The target is a bacterial toxin, or possibly one domain of it.

Target sequence: MKTYSWDTKKNETLKKLRGISFEEIVYYLSAGHLMDVIDNNKYPDQSIFVIEMNKYIYLVPFKETENQITLITIFKSRKATKKYLKSRK

Starting minibinder sequence: MSKKEQKQKLIAILKKLKRMFKKLMKKLYKLEKEGGPGNERKIFRAYRKMIILIFLIDQVEAQLQQQ

Co-folded model of the target and the binder:
């Protein structure tokens, strides 16, 4: 069984500067907002969750081990928003 | 939101994840049948995505069992 984890200081920074948190990411994953899981070609041990939140696409790089999914950061992507939401939705 | 609506949401999420998994299975079968150089990276990526989807499916199924 895997659990989610993250750097607490990074999460505080995301909350303060961008108004978003890793807890929200876990909620949106459980709420069915996952659009895709893609590979990170720059960091081969990482993948990226593609999540729809408030009509935008957010990209969430993560590492996966047998016991944990470690969330690394959260960023909004205009390019991914066009790719995943430009059709009817 | 009511517990009944939450349960219905989980069932819908599970169906979506299983559809994503089935699409990957079909893609993997095609890649393996064709063979040849250049498909190895695509096969690896398909397996990796399937592992992530299995984890997500198991997580939703565990939540459903608790309801």
């Amino acid at each position: 069984m895997k659990t989610y984890s993250w750097d607490t200081k990074k999460n505080e920074t995301l909350k303060k500067l961008r108004g978003i948190s890793f807890e929200e990411i876990v909620y949106y994953l459980s709420a069915g907002h996952l659009m895709d899981v893609i590979d990170n070609n720059k960091y081969p041990d990482q993948s990226i969750f593609v999540i729809e939140m408030n009509k935008y696409i957010y990209l969430v790089p993560f590492k996966e081990t047998e016991n944990q999914i470690t969330l690394i950061t959260i960023f909004k992507s205009r390019k991914a928003t066009k790719k995943y939401l430009k059709s009817r939705k | 939101m009511s517990k009944k609506e939450q349960k219905q949401k989980l069932i819908a999420i599970l169906k979506k994840l299983k559809r994503m998994f089935k699409k990957l299975m079909k893609k993997l079968y095609k890649l393996e049948k064709e063979g040849g150089p250049g498909n190895e990276r695509k096969i690896f990526r398909a397996y990796r995505k399937m592992i992530i989807l299995i984890f997500l499916i198991d997580q939703v199924e565990a939540q459903l069992q608790q309801q």

All structures and outcomes described here are computed predictions, plausible but not verified by measurement.

## Trial 1: Positions 45 and 55

Q: How do the binder swaps Arg45Ser and Phe55Tyr look for binding?

A: Poor; predicted binding deteriorates. In the starting design, Arg45 rests against the target's Asp39, and Phe55 against the target's Lys2 and Ile69. The variant cannot be placed reliably, so its contacts are unknown. Serine removes a positive charge beside an acid, and tyrosine adds a hydroxyl to a packing surface; either could be responsible. Neither is kept.

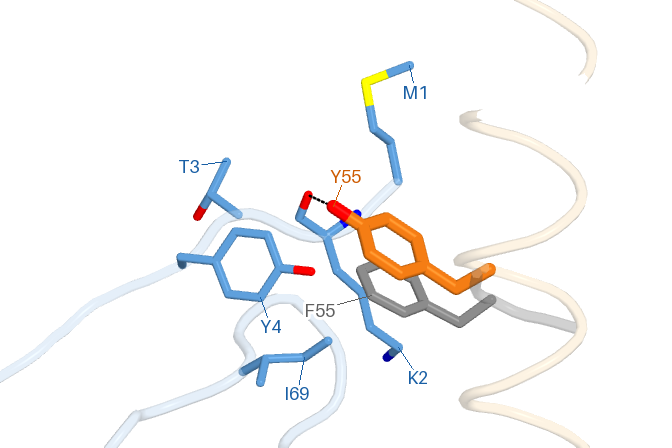
Phe55Tyr, with the old side chain in gray, the new one in orange, and target residues including Lys2, Tyr4 and Ile69 in blue. Throughout, dashed lines are the polar contacts of just the one model drawn; the discussion ignores those that don't recur across predictions.

## Trial 2: Positions 13, 45 and 56

Q: After Ile13Phe, Arg45Leu and Leu56Asp, does the binder attach better than before?

A: No, it is predicted to attach less well. Ile13 originally meets the target's Ala31 and Gly32, while Leu56 grazes the target's Tyr4, Leu34 and Phe49. No dependable complex emerges. Crowding at 13, a lost charge at 45 or an acid among hydrophobic groups at 56 could each contribute. The starting design stays.

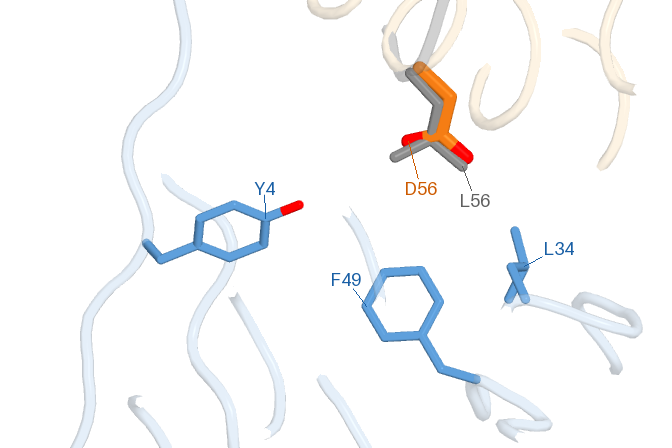
Leu56Asp, overlaid on the earlier pose, beside target Tyr4, Leu34 and Phe49.

## Trial 3: Position 52

Q: Can the Ile52Ala variant out-bind the best design so far?

A: Yes, the prediction is that it can. Ile52, on the binder's second helix, lies against the target's Phe62 and Glu64. Alanine retains the Phe62 contact, while binder Leu53 now reaches target Val37 and binder Phe55 reaches target Thr3. The smaller side chain probably lets the helix settle closer. Ile52Ala is carried forward.

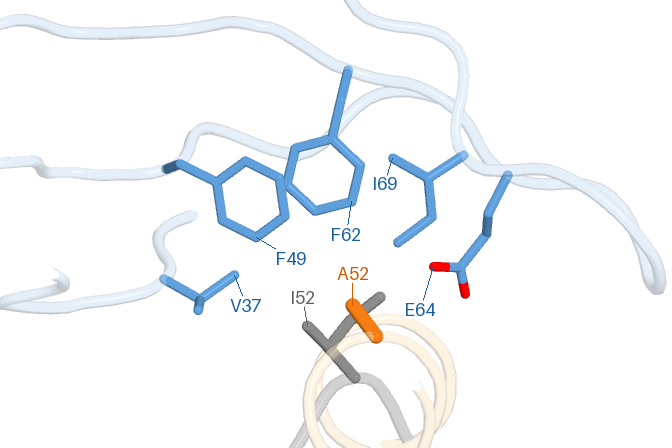
Ile52Ala among target Val37, Phe49, Phe62, Glu64 and Ile69.

## Trial 4: Position 45

Q: If Arg45Lys is made, does binding suffer?

A: Yes, predicted binding suffers badly. In the best design so far, Arg45 lies against target Asp39 and forms a salt bridge with it. Lysine keeps the charge, yet leaves the binder's placement uncertain. This suggests that arginine's reach, or its flat, hydrogen-bonding guanidinium group, also matters. Arg45 stays.

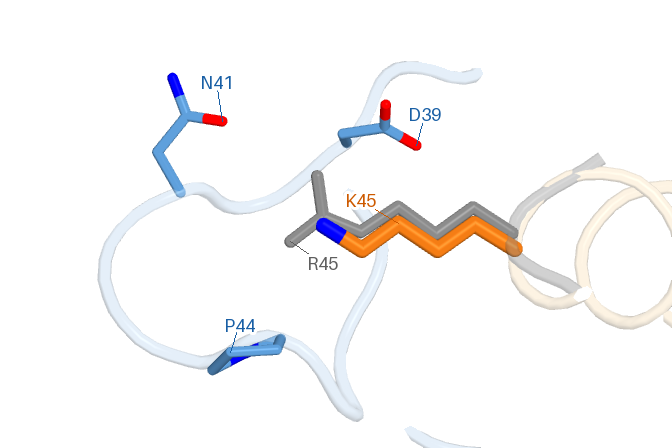
Arg45Lys, overlaid on the earlier pose, near target Asp39, Asn41 and Pro44.

## Trial 5: Position 48

Q: What consequence does Arg48Gln have for binding?

A: Modelled binding becomes much weaker. Arg48, on the second helix, sits against target Asp45, and glutamine's contacts cannot be established. A shorter, neutral side chain plausibly suits this acidic loop less well. The swap is dropped.

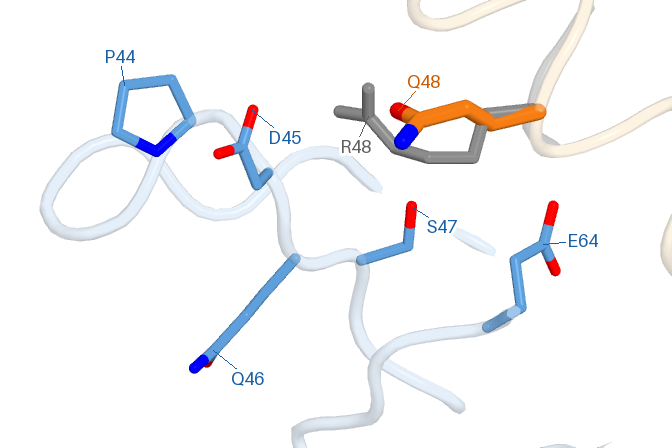
Arg48Gln, superimposed on the earlier pose, with target Pro44, Asp45, Gln46 and Glu64.

## Trial 6: Positions 13, 53 and 56

Q: Do Ile13Val, Leu53Phe and Leu56Met together impair binding?

A: Yes, computed binding is severely impaired. Beforehand, Ile13 touches target Ala31 and Gly32, Leu53 rests on target Val37, and Leu56 skims target Tyr4, Leu34 and Phe49. The variant has no trustworthy bound structure. Every replacement is hydrophobic, so shape is a likelier problem than polarity, though no single swap can be blamed. All are discarded.

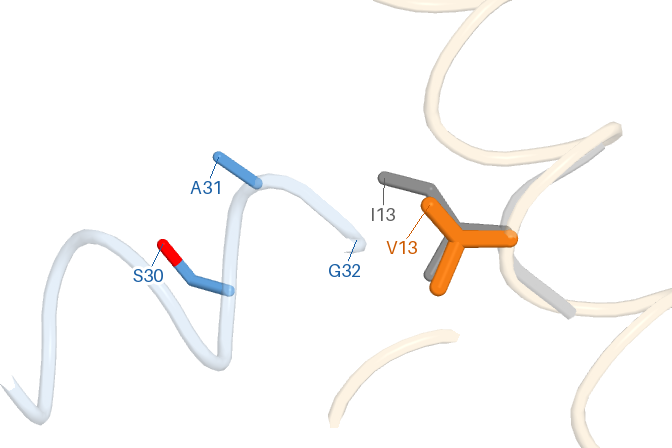
Ile13Val, overlaid on the earlier pose, beside target Ser30, Ala31 and Gly32.

## Trial 7: Positions 13, 17 and 53

Q: How do Ile13Val, Leu17Glu and Leu53Ile look for binding?

A: Very poor; predicted binding deteriorates sharply, and the new contacts are unresolved. Leu17, on the first helix, lightly brushes target Leu34, where a charged glutamate may be costly. Isoleucine at 53 branches nearer the backbone than leucine and may fit target Val37 less well. Neither effect can be separated from that of Ile13Val, and none of the swaps is kept.

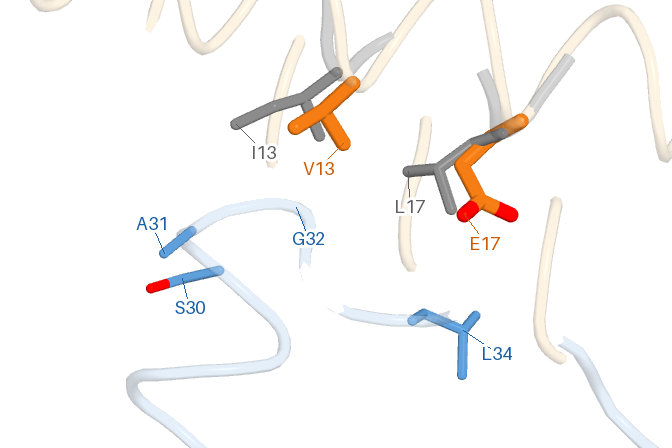
Ile13Val and Leu17Glu, set on the earlier pose, with target Ser30, Ala31, Gly32 and Leu34.

## Trial 8: Positions 9, 20 and 24

Q: After Lys9Glu, Met20Leu and Leu24Phe, does the binder attach better?

A: Yes, it is expected to attach better. All three sit on the first helix. Leu20 keeps methionine's contacts with target Leu34 and Met35 and adds Asp36. Phe24 reaches target Val37, whereas Leu24 has no consistent partner. Glu9 gives up lysine's faint touch on target Ala31.

Elsewhere, binder Lys23 gains a salt bridge to target Asp36, binder Lys49 meets target Asp39, and binder Leu56 meets target Leu29. Binder Lys16 loses its hydrogen bond to the backbone of target Leu34. Fuller packing along this target strand probably helps, but the credit belongs to the set, which is carried forward whole.

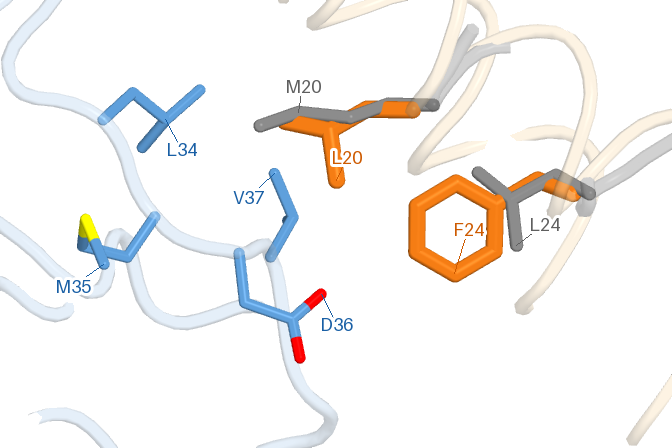
Met20Leu and Leu24Phe with target Leu34, Met35, Asp36 and Val37.

## Trial 9: Position 48

Q: Can Arg48Gln, made in this updated binder, out-bind the best design so far?

A: No, it falls far short in the prediction. Here Arg48 hydrogen-bonds to the backbone of target Pro44 and leans on target Asp45. Glutamine again yields no reliable placement, so the remodelled first helix apparently cannot compensate. Arg48 stays.

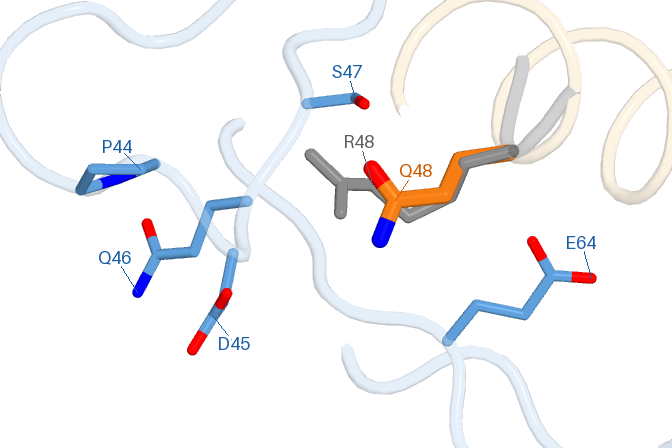
Arg48Gln, overlaid on the preceding design's pose, near target Pro44, Asp45, Gln46 and Ser47.

## Trial 10: Positions 13 and 23

Q: If Ile13Ala and Lys23Arg are made, does binding suffer?

A: No, predicted binding actually improves. Ala13 still touches target Ala31 but no longer Gly32, and Arg23 preserves the salt bridge to target Asp36. On the second helix, Leu56 gains contact with target Phe49, Val60 settles against target Ser30, and Gln63 hydrogen-bonds to that serine. Binder Gln59 loses its hydrogen bond to target Tyr4. Less bulk at 13 may let this end of the binder move closer, although arginine could also contribute. Both swaps are kept.

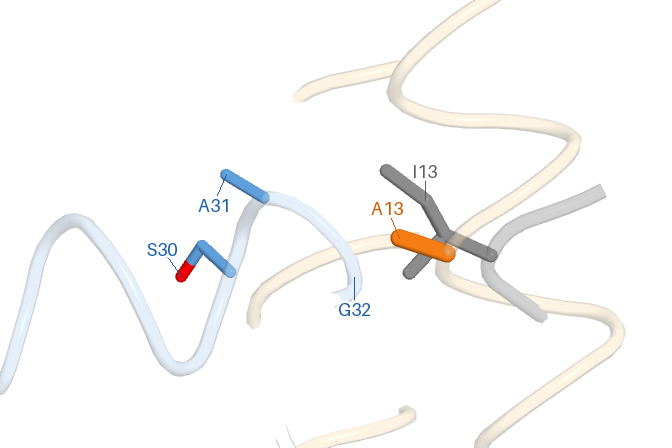
Ile13Ala beside target Ser30, Ala31 and Gly32.

## Trial 11: Positions 9, 53 and 56

Q: What consequence do Glu9Ile, Leu53Phe and Leu56Ala have for binding?

A: Computed binding becomes far weaker, with no clear bound arrangement. Before the swaps, Glu9 only skims target Tyr27 and Ala31, whereas Leu53 presses on target Val37, and Leu56 on target Leu29 and Phe49. Phenylalanine may crowd its site and alanine may leave a hollow, but their effects are not isolated. The set is dropped.

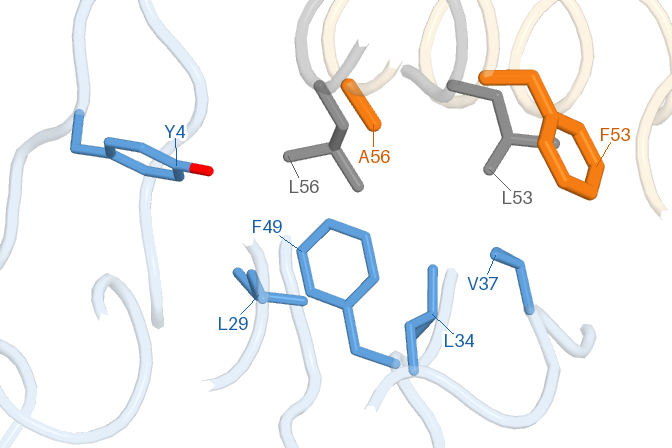
Leu56Ala and Leu53Phe, superimposed on the earlier pose, with target Tyr4, Leu29, Leu34, Val37 and Phe49.

## Trial 12: Positions 13, 17 and 55

Q: Do Ala13Leu, Leu17Tyr and Phe55Met impair binding?

A: Yes, modelled binding is greatly impaired. Phe55 spreads across the target's Lys2, Thr3, Tyr4 and Ile69, a surface that flexible methionine may cover poorly. The other swaps add bulk near target Ala31 and Leu34. The variant's contacts are too uncertain to decide among these causes, and nothing is carried forward.

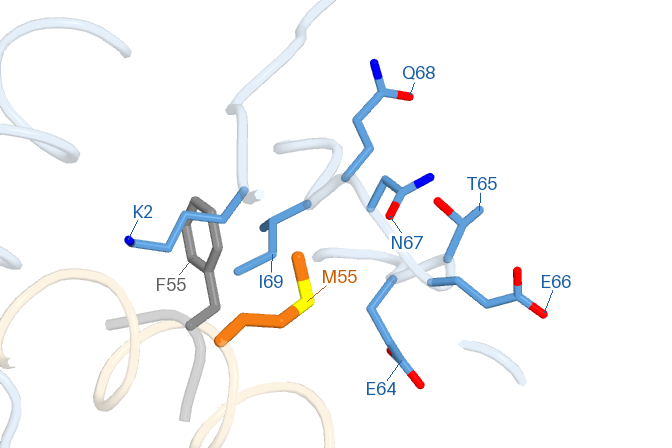
Phe55Met with target residues including Lys2, Glu64 and Ile69.

## Trial 13: Position 48

Q: How does Arg48Lys look for binding?

A: Very poor; predicted binding drops steeply, and the binder has no settled position. Positive charge alone seems insufficient beside target Asp45. Lysine may be unable to reproduce the geometry of arginine's hydrogen bond to the backbone of target Pro44. Arg48 is retained.

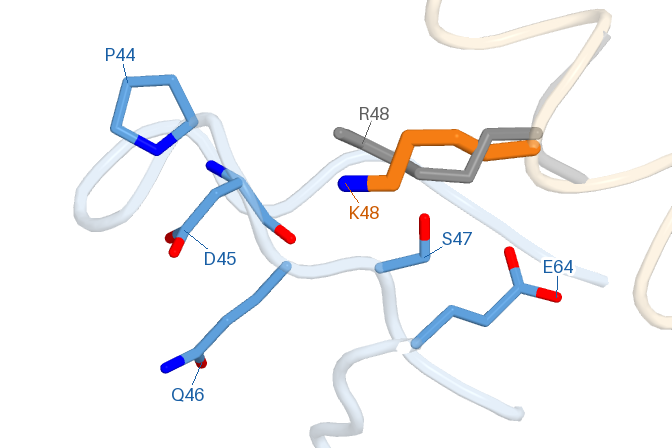
Arg48Lys, set on the earlier pose, near target Pro44, Asp45, Gln46 and Glu64.

## Trial 14: Positions 13, 51 and 56

Q: After Ala13Gln, Ile51Ala and Leu56Arg, does the binder attach better?

A: No, it is predicted to attach far less well, and no dependable contacts remain to inspect. Glutamine adds bulk beside target Ala31, alanine trims the side chain lying against target Glu64, and arginine brings charge to the target's hydrophobic Leu29 and Phe49. Any of these could hurt, and all are discarded.

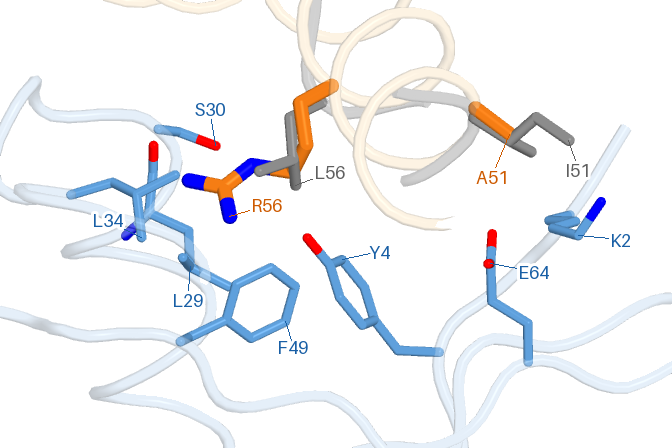
Leu56Arg and Ile51Ala, overlaid on the earlier pose, with target residues including Leu29, Phe49 and Glu64.

## Trial 15: Position 58

Q: Can the Asp58Ala variant out-bind the best design so far?

A: Yes, it is predicted to. Neither aspartate nor alanine at this second-helix position holds a lasting contact with the target, so local contacts do not explain the gain. Elsewhere, binder Leu17 now rests against target Leu34. Alanine favors helices more than aspartate does and may steady the binder. Asp58Ala is kept.

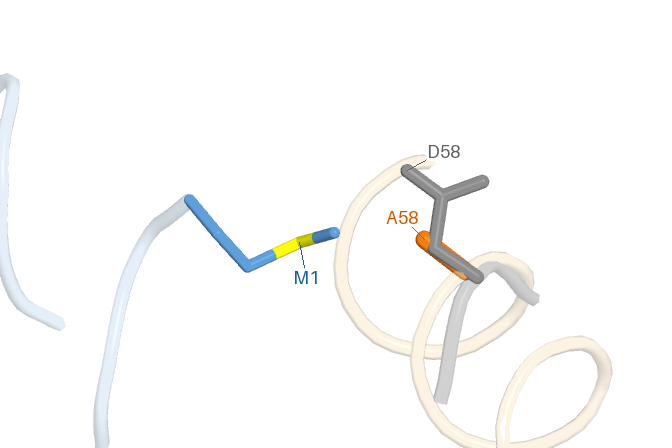
Asp58Ala with target Met1.

## Trial 16: Position 48

Q: If Arg48Glu is made, does binding suffer?

A: Yes, expected binding suffers heavily, and the complex cannot be modelled reliably. Charged glutamate cannot donate arginine's hydrogen bond to the backbone of target Pro44, and it probably repels target Asp45. As with glutamine and lysine, losing the guanidinium group is a plausible cause. The swap is dropped.

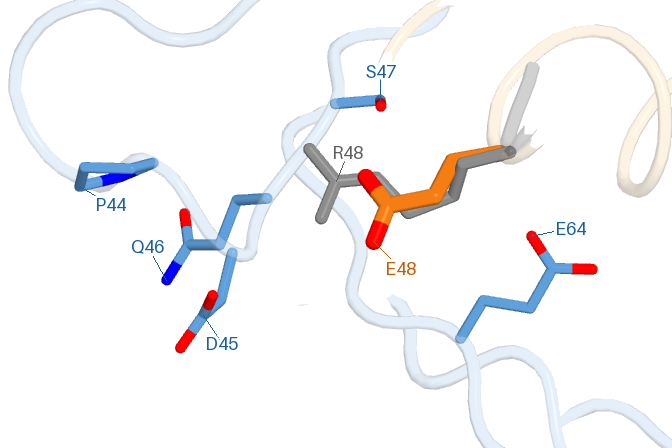
Arg48Glu, superimposed on the earlier pose, near target Pro44, Asp45, Gln46 and Glu64.

## The best design overall

The design from trial 15 carries Lys9Glu, Ile13Ala, Met20Leu, Lys23Arg, Leu24Phe, Ile52Ala and Asp58Ala. It is predicted to bind far better than the starting design, and its interface is modelled with confidence.

Final sequence: MSKKEQKQELIAALKKLKRLFKRFMKKLYKLEKEGGPGNERKIFRAYRKMIALIFLIAQVEAQLQQQ

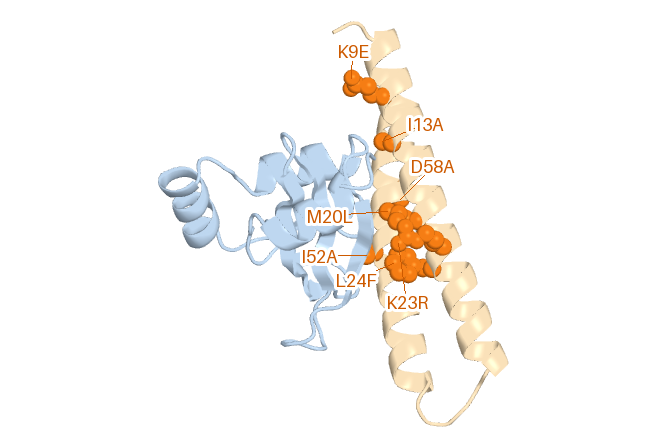
The final complex, with the target in pale blue, the binder in pale orange, and side chains that differ from the start as orange spheres.

## What this target wants from a binder

The predictions favor arginine at binder positions 45 and 48, the first facing target Asp39 and the second target Pro44 and Asp45. Single swaps make this the clearest lesson, since even lysine fares much worse at either site. Binder Arg23 and Lys49 add salt bridges to the target's Asp36 and Asp39, respectively.

They also favor closely fitted hydrophobic side chains. Binder Leu17, Leu20, Phe24 and Leu53 cover the target from Leu34 to Val37. Binder Leu56 meets target Leu29 and Phe49, and the ring of binder Phe55 covers target Lys2 to Tyr4 and Ile69. Small alanine is preferred at binder position 52, opposite target Phe62, and perhaps at 13, opposite target Ala31. Alanine also beats aspartate at 58, apparently indirectly.

The predictions argue against replacing Arg45 or Arg48. More tentatively, because those swaps come in groups, they disfavor bulk at binder position 13, charge at 17 or 56, and reshaping Leu53, Phe55 or Leu56.